The starting design is a 68-residue minibinder that lays its first helix across a mostly helical patch of a NIPSNAP domain-containing protein from Paenibacillus.

Target: MEIKVFIEYKIISEKRDMFMQLLPDLKQNAAEHGGREYKIYEGTDQPNLIVEEFLLQDIERYQMIKAERLNPDSPFWSKHHEHIAGGADKLHIWAFKALE

Starting binder: NMTRKEIRLSTKVFLSQLRRVRARGAAAGGGAAAEAEADVEKYIKAYRKQMRKEISDEELDRLMAELQ

Predicted complex (target, then binder):
């Protein structure tokens, strides 16, 4: 059953330009796990609030990407966490199954 | 603990990330290629540390060479 993933965090204002350089990597990482329909957004009511969303084929893929994204020892994701206000503790990840 | 399939997928993703780091350094010119290689060395060391509970350094190095 296909899974919809949401990833939410607020970036540090002073690091916005450097964060924007990571966008291709964020998209490519989702695609490498089989992710489809990747989109990334900034809040209209909250500047620097970022939401990523994409589809994954199953919960196994979701658990892998969640563990990777939250891993403080990951060489790429520890760098991503440095852009997040409050660090990895404020990187929020959820997945949902479609009811229809 | 990770299954063999999970270790293999994780390693393929990691190698793809390294390729992107190298490609960015090559495209940027100047000293950027040397900086990219230093980053790659750091990333491989960190990845070995991360994976030691799942796979030995020797087995990981063989897997990386295979997936190259």
């Amino acid at each position: 059953m296909e899974i919809k993933v949401f990833i939410e965090y607020k970036i540090i204002s002073e690091k916005r330009d450097m964060f924007m350089q990571l966008l291709p990597d964020l998209k490519q990482n989702a695609a490498e796990h089989g992710g489809r329909e990747y989109k990334i957004y900034e809040g209209t009511d909250q500047p620097n609030l970022i939401v990523e969303e994409f589809l994954l084929q199953d919960i196994e893929r979701y658990q892998m990407i969640k563990a990777e994204r939250l891993n403080p020892d990951s060489p790429f994701w520890s760098k991503h966490h440095e852009h997040i206000a409050g660090g990895a503790d404020k990187l929020h990840i959820w997945a949902f199954k479609a009811l229809e | 603990n990770m299954t063999r399939k999970e270790i293999r997928l994780s390693t393929k993703v990691f190698l793809s990330q390294l390729r992107r780091v190298r490609a960015r350094g090559a495209a940027a010119g100047g000293g950027a290629a040397a900086e990219a290689e230093a980053d790659v060395e750091k990333y491989i060391k960190a990845y070995r540390k991360q994976m030691r509970k799942e796979i030995s350094d020797e087995e990981l190095d063989r897997l990386m060479a295979e997936l190259q």

Along that helix, binder Glu6 and Leu9 rest against target Met64, and Val13 against Glu32 and His33. Binder Ser16 and Gln17 hydrogen-bond to target Glu32 and Glu68, respectively, while Arg20 and Arg24 pair with the target's Asp25. From the second helix, binder Tyr43 meets target Pro75 and Gln50 hydrogen-bonds to Asn71. All structures here are modeled, so every effect on binding is a prediction, not a measurement.

What happens if binder Ser16 becomes arginine, Ser16Arg?

Prediction: A loss against the starting design. Serine hydrogen-bonds to target Glu32, whereas the arginine candidate cannot be placed reliably. Opposite charges look attractive, but binder Arg20 already pairs with that glutamate, and another long side chain may crowd it.

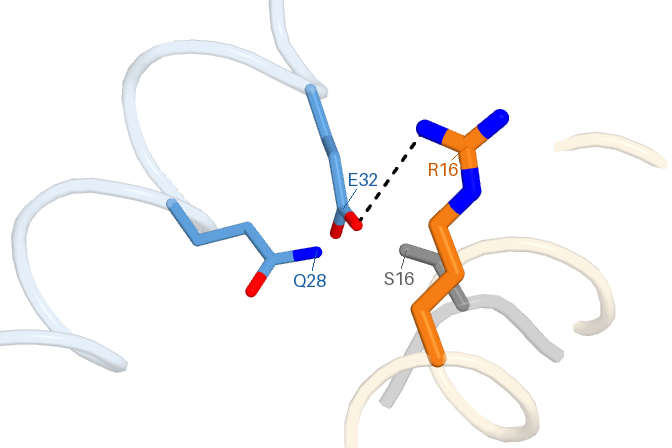
Ser16Arg near target Gln28 and Glu32, with the old side chain in gray, the new one in orange and target residues in blue. Only one of the repeated predictions is pictured each time, with dashes for its possible hydrogen bonds; the discussion ignores those that don't recur across predictions.

How does Tyr43Ile fare on the binder's second helix?

Prediction: It is inferior by the score. Tyrosine lies against target Pro75; with isoleucine, the binder's position is uncertain. A branched side chain may fit the proline less well than a flat ring.

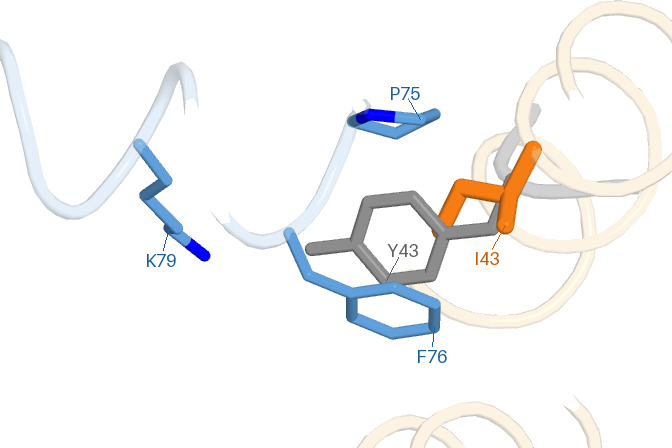
Tyr43Ile beside target Pro75, Phe76 and Lys79.

What about shortening a binder amide by one carbon, with Gln17Asn?

Prediction: Binding is improved, and this becomes the best design so far. Asparagine keeps the hydrogen bond to target Glu68 and the contact with Phe76, and adds Pro75. Binder Leu18 also reaches Pro75, while Arg20 trades its packing against Gln28 for Asp25 and Phe76. The shorter amide may let the helix settle closer.

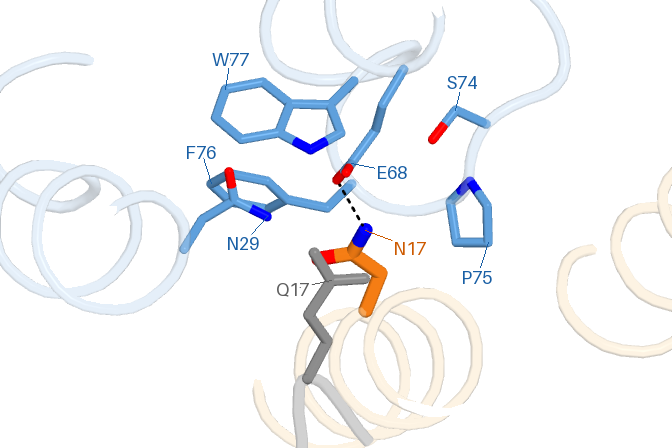
Gln17Asn among target Glu68, Pro75, Phe76 and Trp77.

With Asn17 in place, what does Arg24Tyr do?

Prediction: A gain, so Tyr24 is carried forward too. Arginine offers a salt bridge to target Asp25 and a hydrogen bond to the Gln21 backbone. Tyrosine hydrogen-bonds to Asp25 and sets its ring against Leu22 and Phe76, so nonpolar contact plausibly repays the lost charge pair. Elsewhere, binder Glu6 no longer sits close to the like-charged target Glu60.

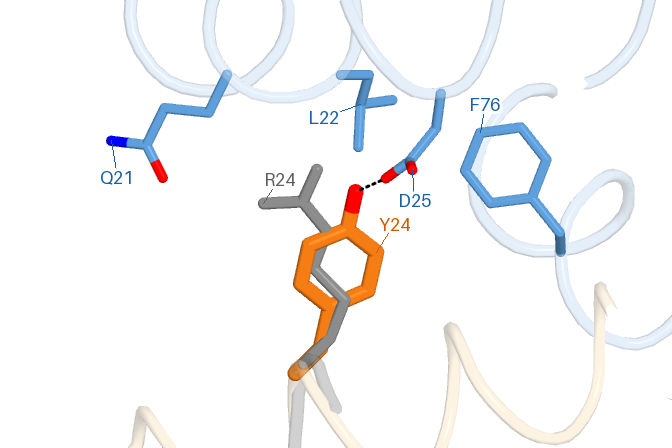
Arg24Tyr with target Gln21, Leu22, Asp25 and Phe76.

Suppose binder position 17 now returns to glutamine, Asn17Gln?

Prediction: Binding is greatly reduced. Asparagine bonds to target Glu68 while touching Pro75 and Phe76, and the reversal leaves no dependable arrangement. Glutamine did make that bond in the starting design, so its extra length may be harder to accommodate alongside binder Tyr24.

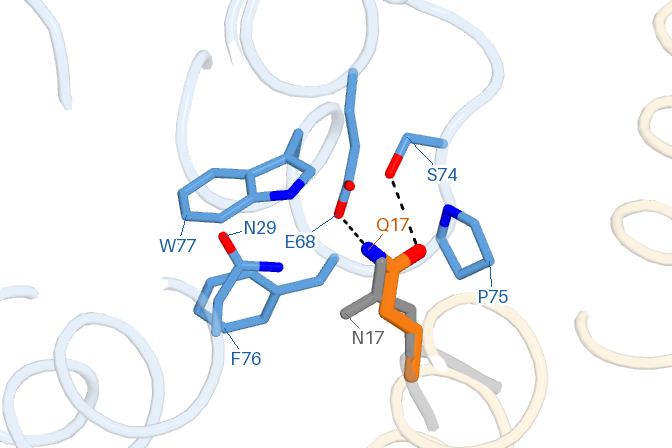
Asn17Gln near target Glu68, Pro75 and Phe76.

And a nonpolar side chain there, Asn17Met?

Prediction: A large loss, with the docking left in doubt. Methionine could suit the target's Pro75 and Phe76 chemically, but it is longer than asparagine and cannot donate the hydrogen bond to Glu68.

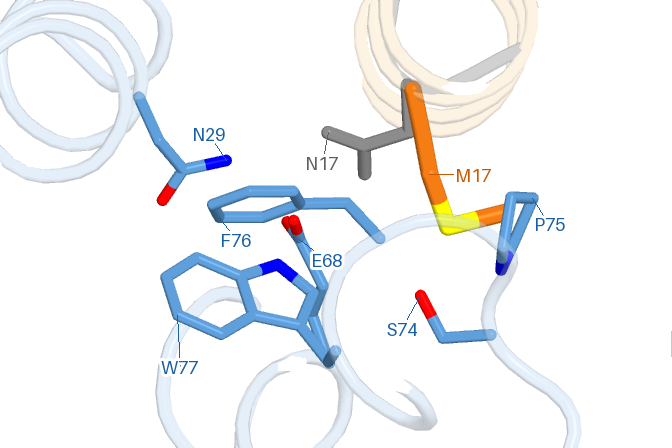
Asn17Met, laid onto the earlier design's pose, near target Glu68, Pro75 and Phe76.

What follows from a positive charge earlier in the binder's first helix, Ser10Lys?

Prediction: This candidate is inferior to the best design so far. Serine only grazes target Met64, while lysine lies against it and forms a salt bridge with Glu68. However, binder Asn17 loses its hydrogen bond to that same glutamate. The new pairing seems to displace a more useful one.

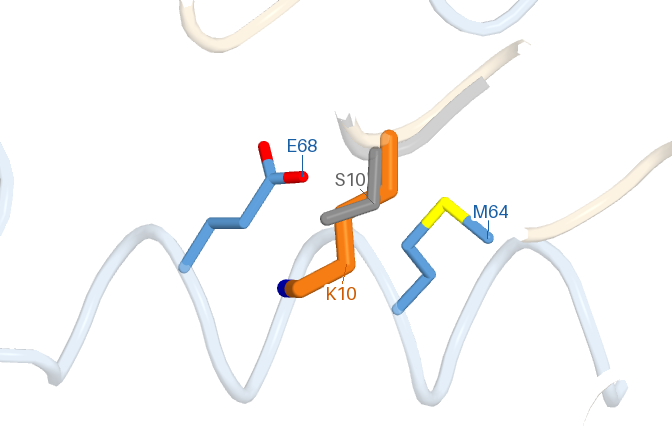
Ser10Lys beside target Met64 and Glu68.

How does the binder respond to Tyr43Arg?

Prediction: Binding is sharply reduced. In the best design so far, tyrosine covers target Asp73, Ser74 and Pro75 and hydrogen-bonds to Ser78. Arginine might in principle pair with Asp73, but no trustworthy complex emerges. A long, flexible chain may be a poor substitute for the ring.

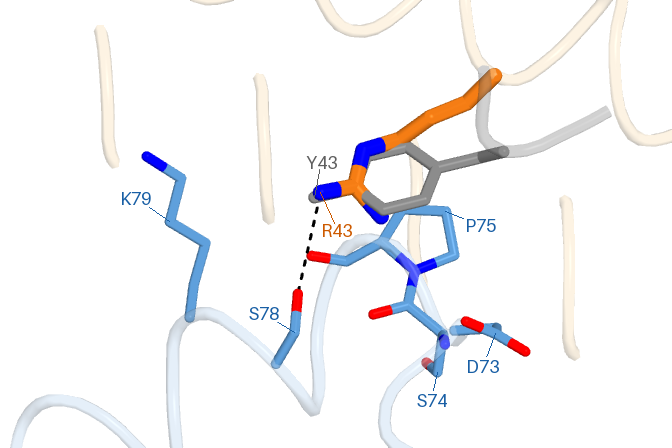
Tyr43Arg near target Asp73, Ser74, Pro75 and Ser78.

What if the binder exchanges one positive residue for another, Arg20Lys?

Prediction: A large loss. Arginine forms salt bridges with target Asp25 and Glu32, hydrogen-bonds to Gln28 and leans on Phe76. The lysine candidate finds no clear seat. Its single amino group probably cannot span partners that arginine's broad guanidinium group serves together.

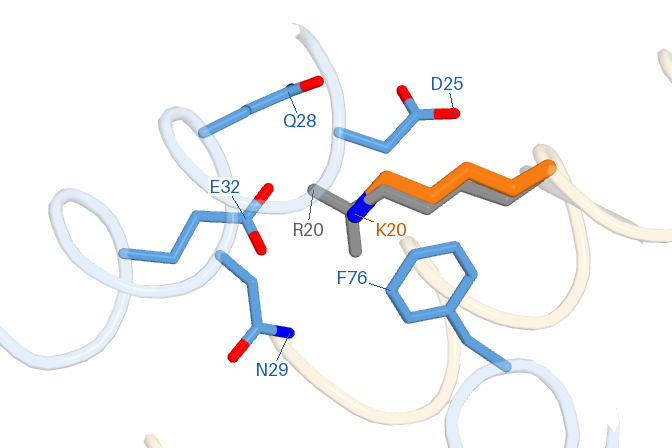
Arg20Lys among target Asp25, Gln28, Glu32 and Phe76.

Consider an acid on the binder's second helix: what does Tyr43Asp bring?

Prediction: It is far inferior by the score. Tyrosine's cover over target Pro75 and its bond to Ser78 give way to an unresolved placement. A negative charge near target Asp73 could add repulsion, though that would not explain the other losses at this position.

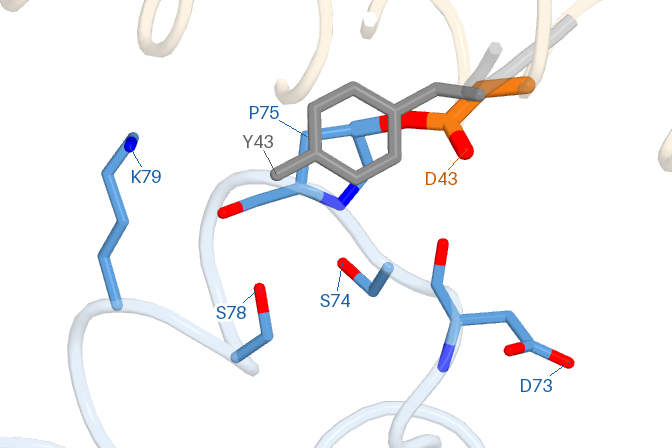
Tyr43Asp near target Asp73, Pro75, Ser78 and Lys79.

How does a neutral, polar residue compare at binder position 20, with Arg20Gln?

Prediction: Binding is much reduced, and the modeled complex is unreliable. Glutamine can hydrogen-bond, but it is shorter and cannot form arginine's salt bridges to target Asp25 and Glu32. Together with lysine, this suggests that neither charge nor polarity alone suffices.

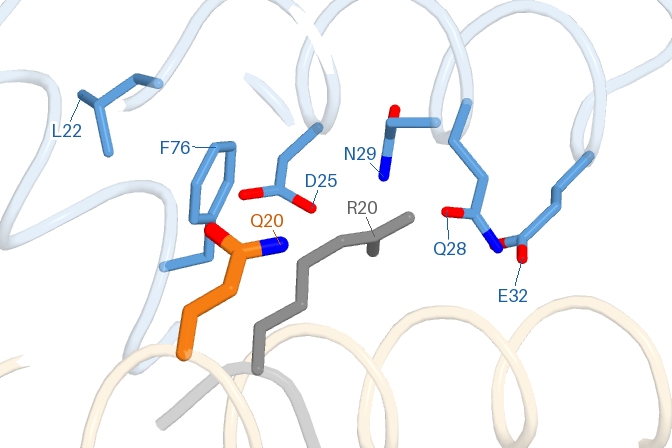
Arg20Gln near target Asp25, Gln28, Glu32 and Phe76.

Where does Tyr43Leu leave the binder?

Prediction: With a large loss. Leucine is hydrophobic, but it lacks the flat face that tyrosine presents to target Pro75 and the hydroxyl that reaches Ser78. As with isoleucine, the binder has no settled position, so nonpolar bulk appears insufficient.

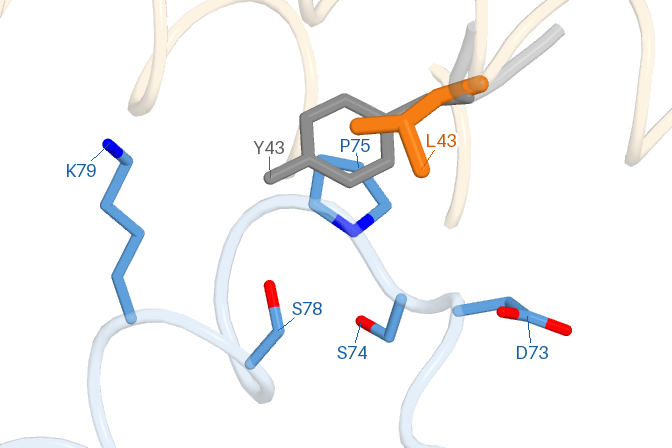
Tyr43Leu beside target Asp73, Pro75 and Ser78.

What if that side chain is removed altogether, Tyr43Gly?

Prediction: A large gain, making this the best design so far. Glycine only brushes target Asp73 and Pro75, and the Ser78 bond is gone. Binder Phe14, Asn17 and Leu18 also leave Pro75, but Val21 now meets Phe76 and Tyr24 bonds to the target's Gln21 backbone.

Clearing this space may let the first helix reseat. On that reading, tyrosine partly pays for its bulk through contacts, while the other replacements take up room without the same return. The contacts alone do not explain the size of the gain.

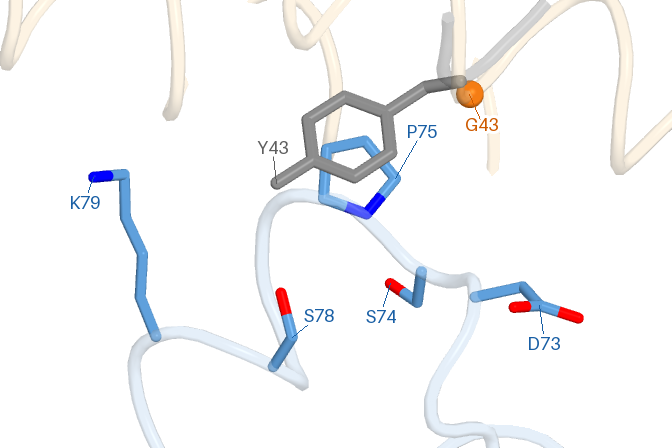
Tyr43Gly near target Asp73, Ser74, Pro75 and Ser78.

Keeping Gly43, what is the effect of the mutation Leu9Val?

Prediction: Binding is reduced. Binder Leu9 touches both target Arg61 and Met64, whereas the shorter valine reaches only Met64. Binder Val13 picks up contact with target Glu32, but that apparently does not make up for the lost reach.

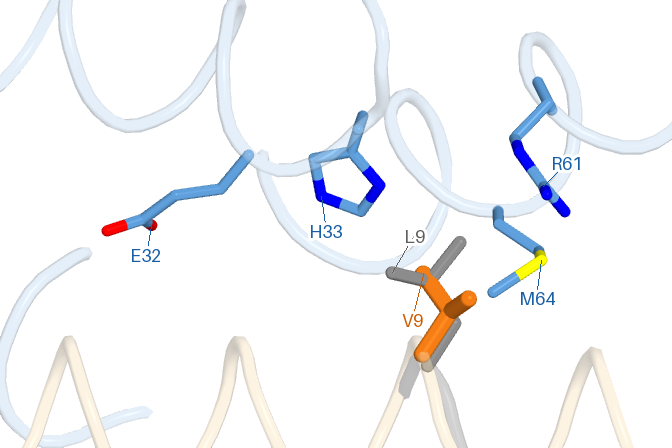
Leu9Val with target Glu32, His33, Arg61 and Met64.

What does Arg20Pro do within the binder's first helix?

Prediction: The candidate is far inferior, and where it docks is unclear. Proline cannot supply arginine's links to target Asp25, Gln28 and Glu32. It also lacks the backbone NH that a helix uses for hydrogen bonding, so it may distort the binding helix.

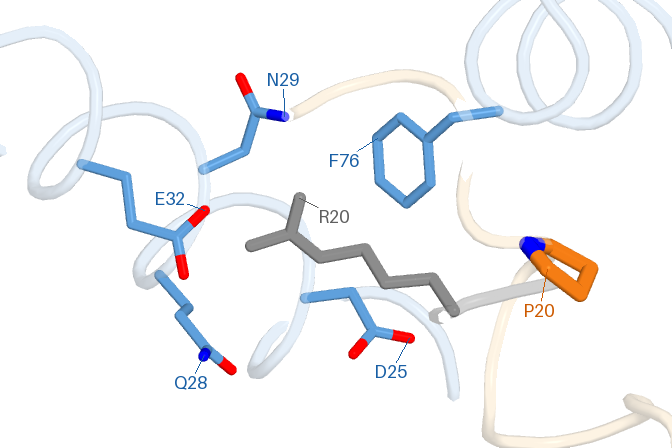
Arg20Pro near target Asp25, Gln28, Glu32 and Phe76.

How does a compact hydrophobic residue serve the binder in Asn17Val?

Prediction: A large loss. Asparagine bonds to target Glu68 and touches Phe76; the valine candidate yields no credible placement. Valine is short but cannot make that bond, while glutamine has the amide but is longer. The site seems to need both short reach and polarity.

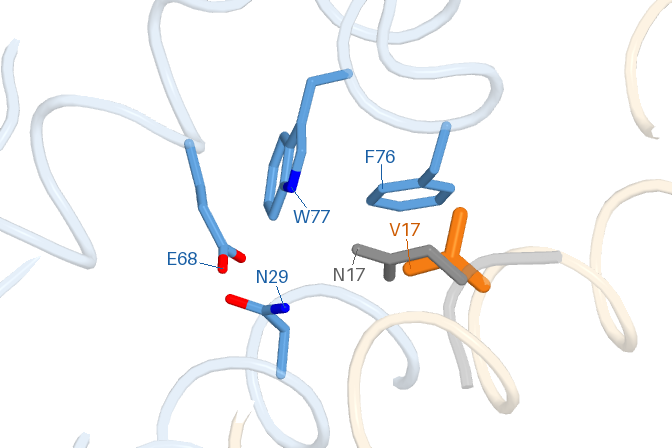
Asn17Val near target Asn29, Glu68, Phe76 and Trp77.

The best design overall carries Gln17Asn, Arg24Tyr and Tyr43Gly. Its predicted binding is greatly improved over the start, and its interface is modeled with confidence.

Final binder: NMTRKEIRLSTKVFLSNLRRVRAYGAAAGGGAAAEAEADVEKGIKAYRKQMRKEISDEELDRLMAELQ

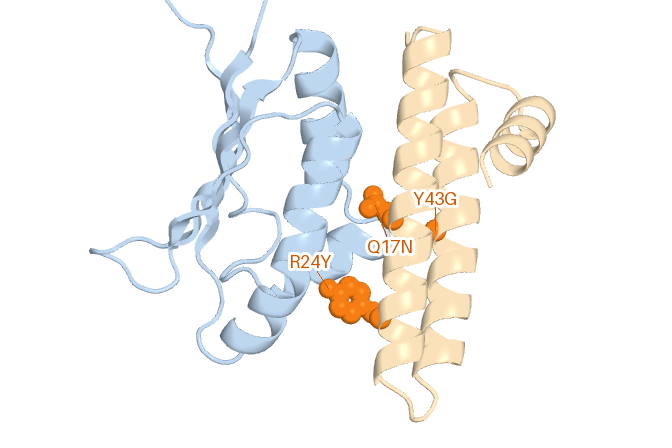
The final complex, with the target in pale blue, the binder in pale orange and side chains that differ from the start as orange spheres.

So what does this target want from a binder? The predictions favor a helix with arginine at 20, joining target Asp25, Gln28 and Glu32, and a short amide at 17, bonding to Glu68 beside Phe76. They favor tyrosine at 24, whose ring meets target Leu22 while its hydroxyl serves Asp25, and leucine at 9, long enough to reach Arg61 and Met64. Serine is preferred at binder positions 10 and 16. Binder Val13, Val21 and Gln50 also meet target His33, Phe76 and Asn71, respectively, though no mutation tests them. At binder position 43, facing Asp73 and Pro75, the predictions favor glycine.

They argue against lysine, glutamine or proline at 20, longer or nonpolar residues at 17, and branched or charged ones at 43. They also caution against adding positive side chains beside target glutamates that already have a binder partner.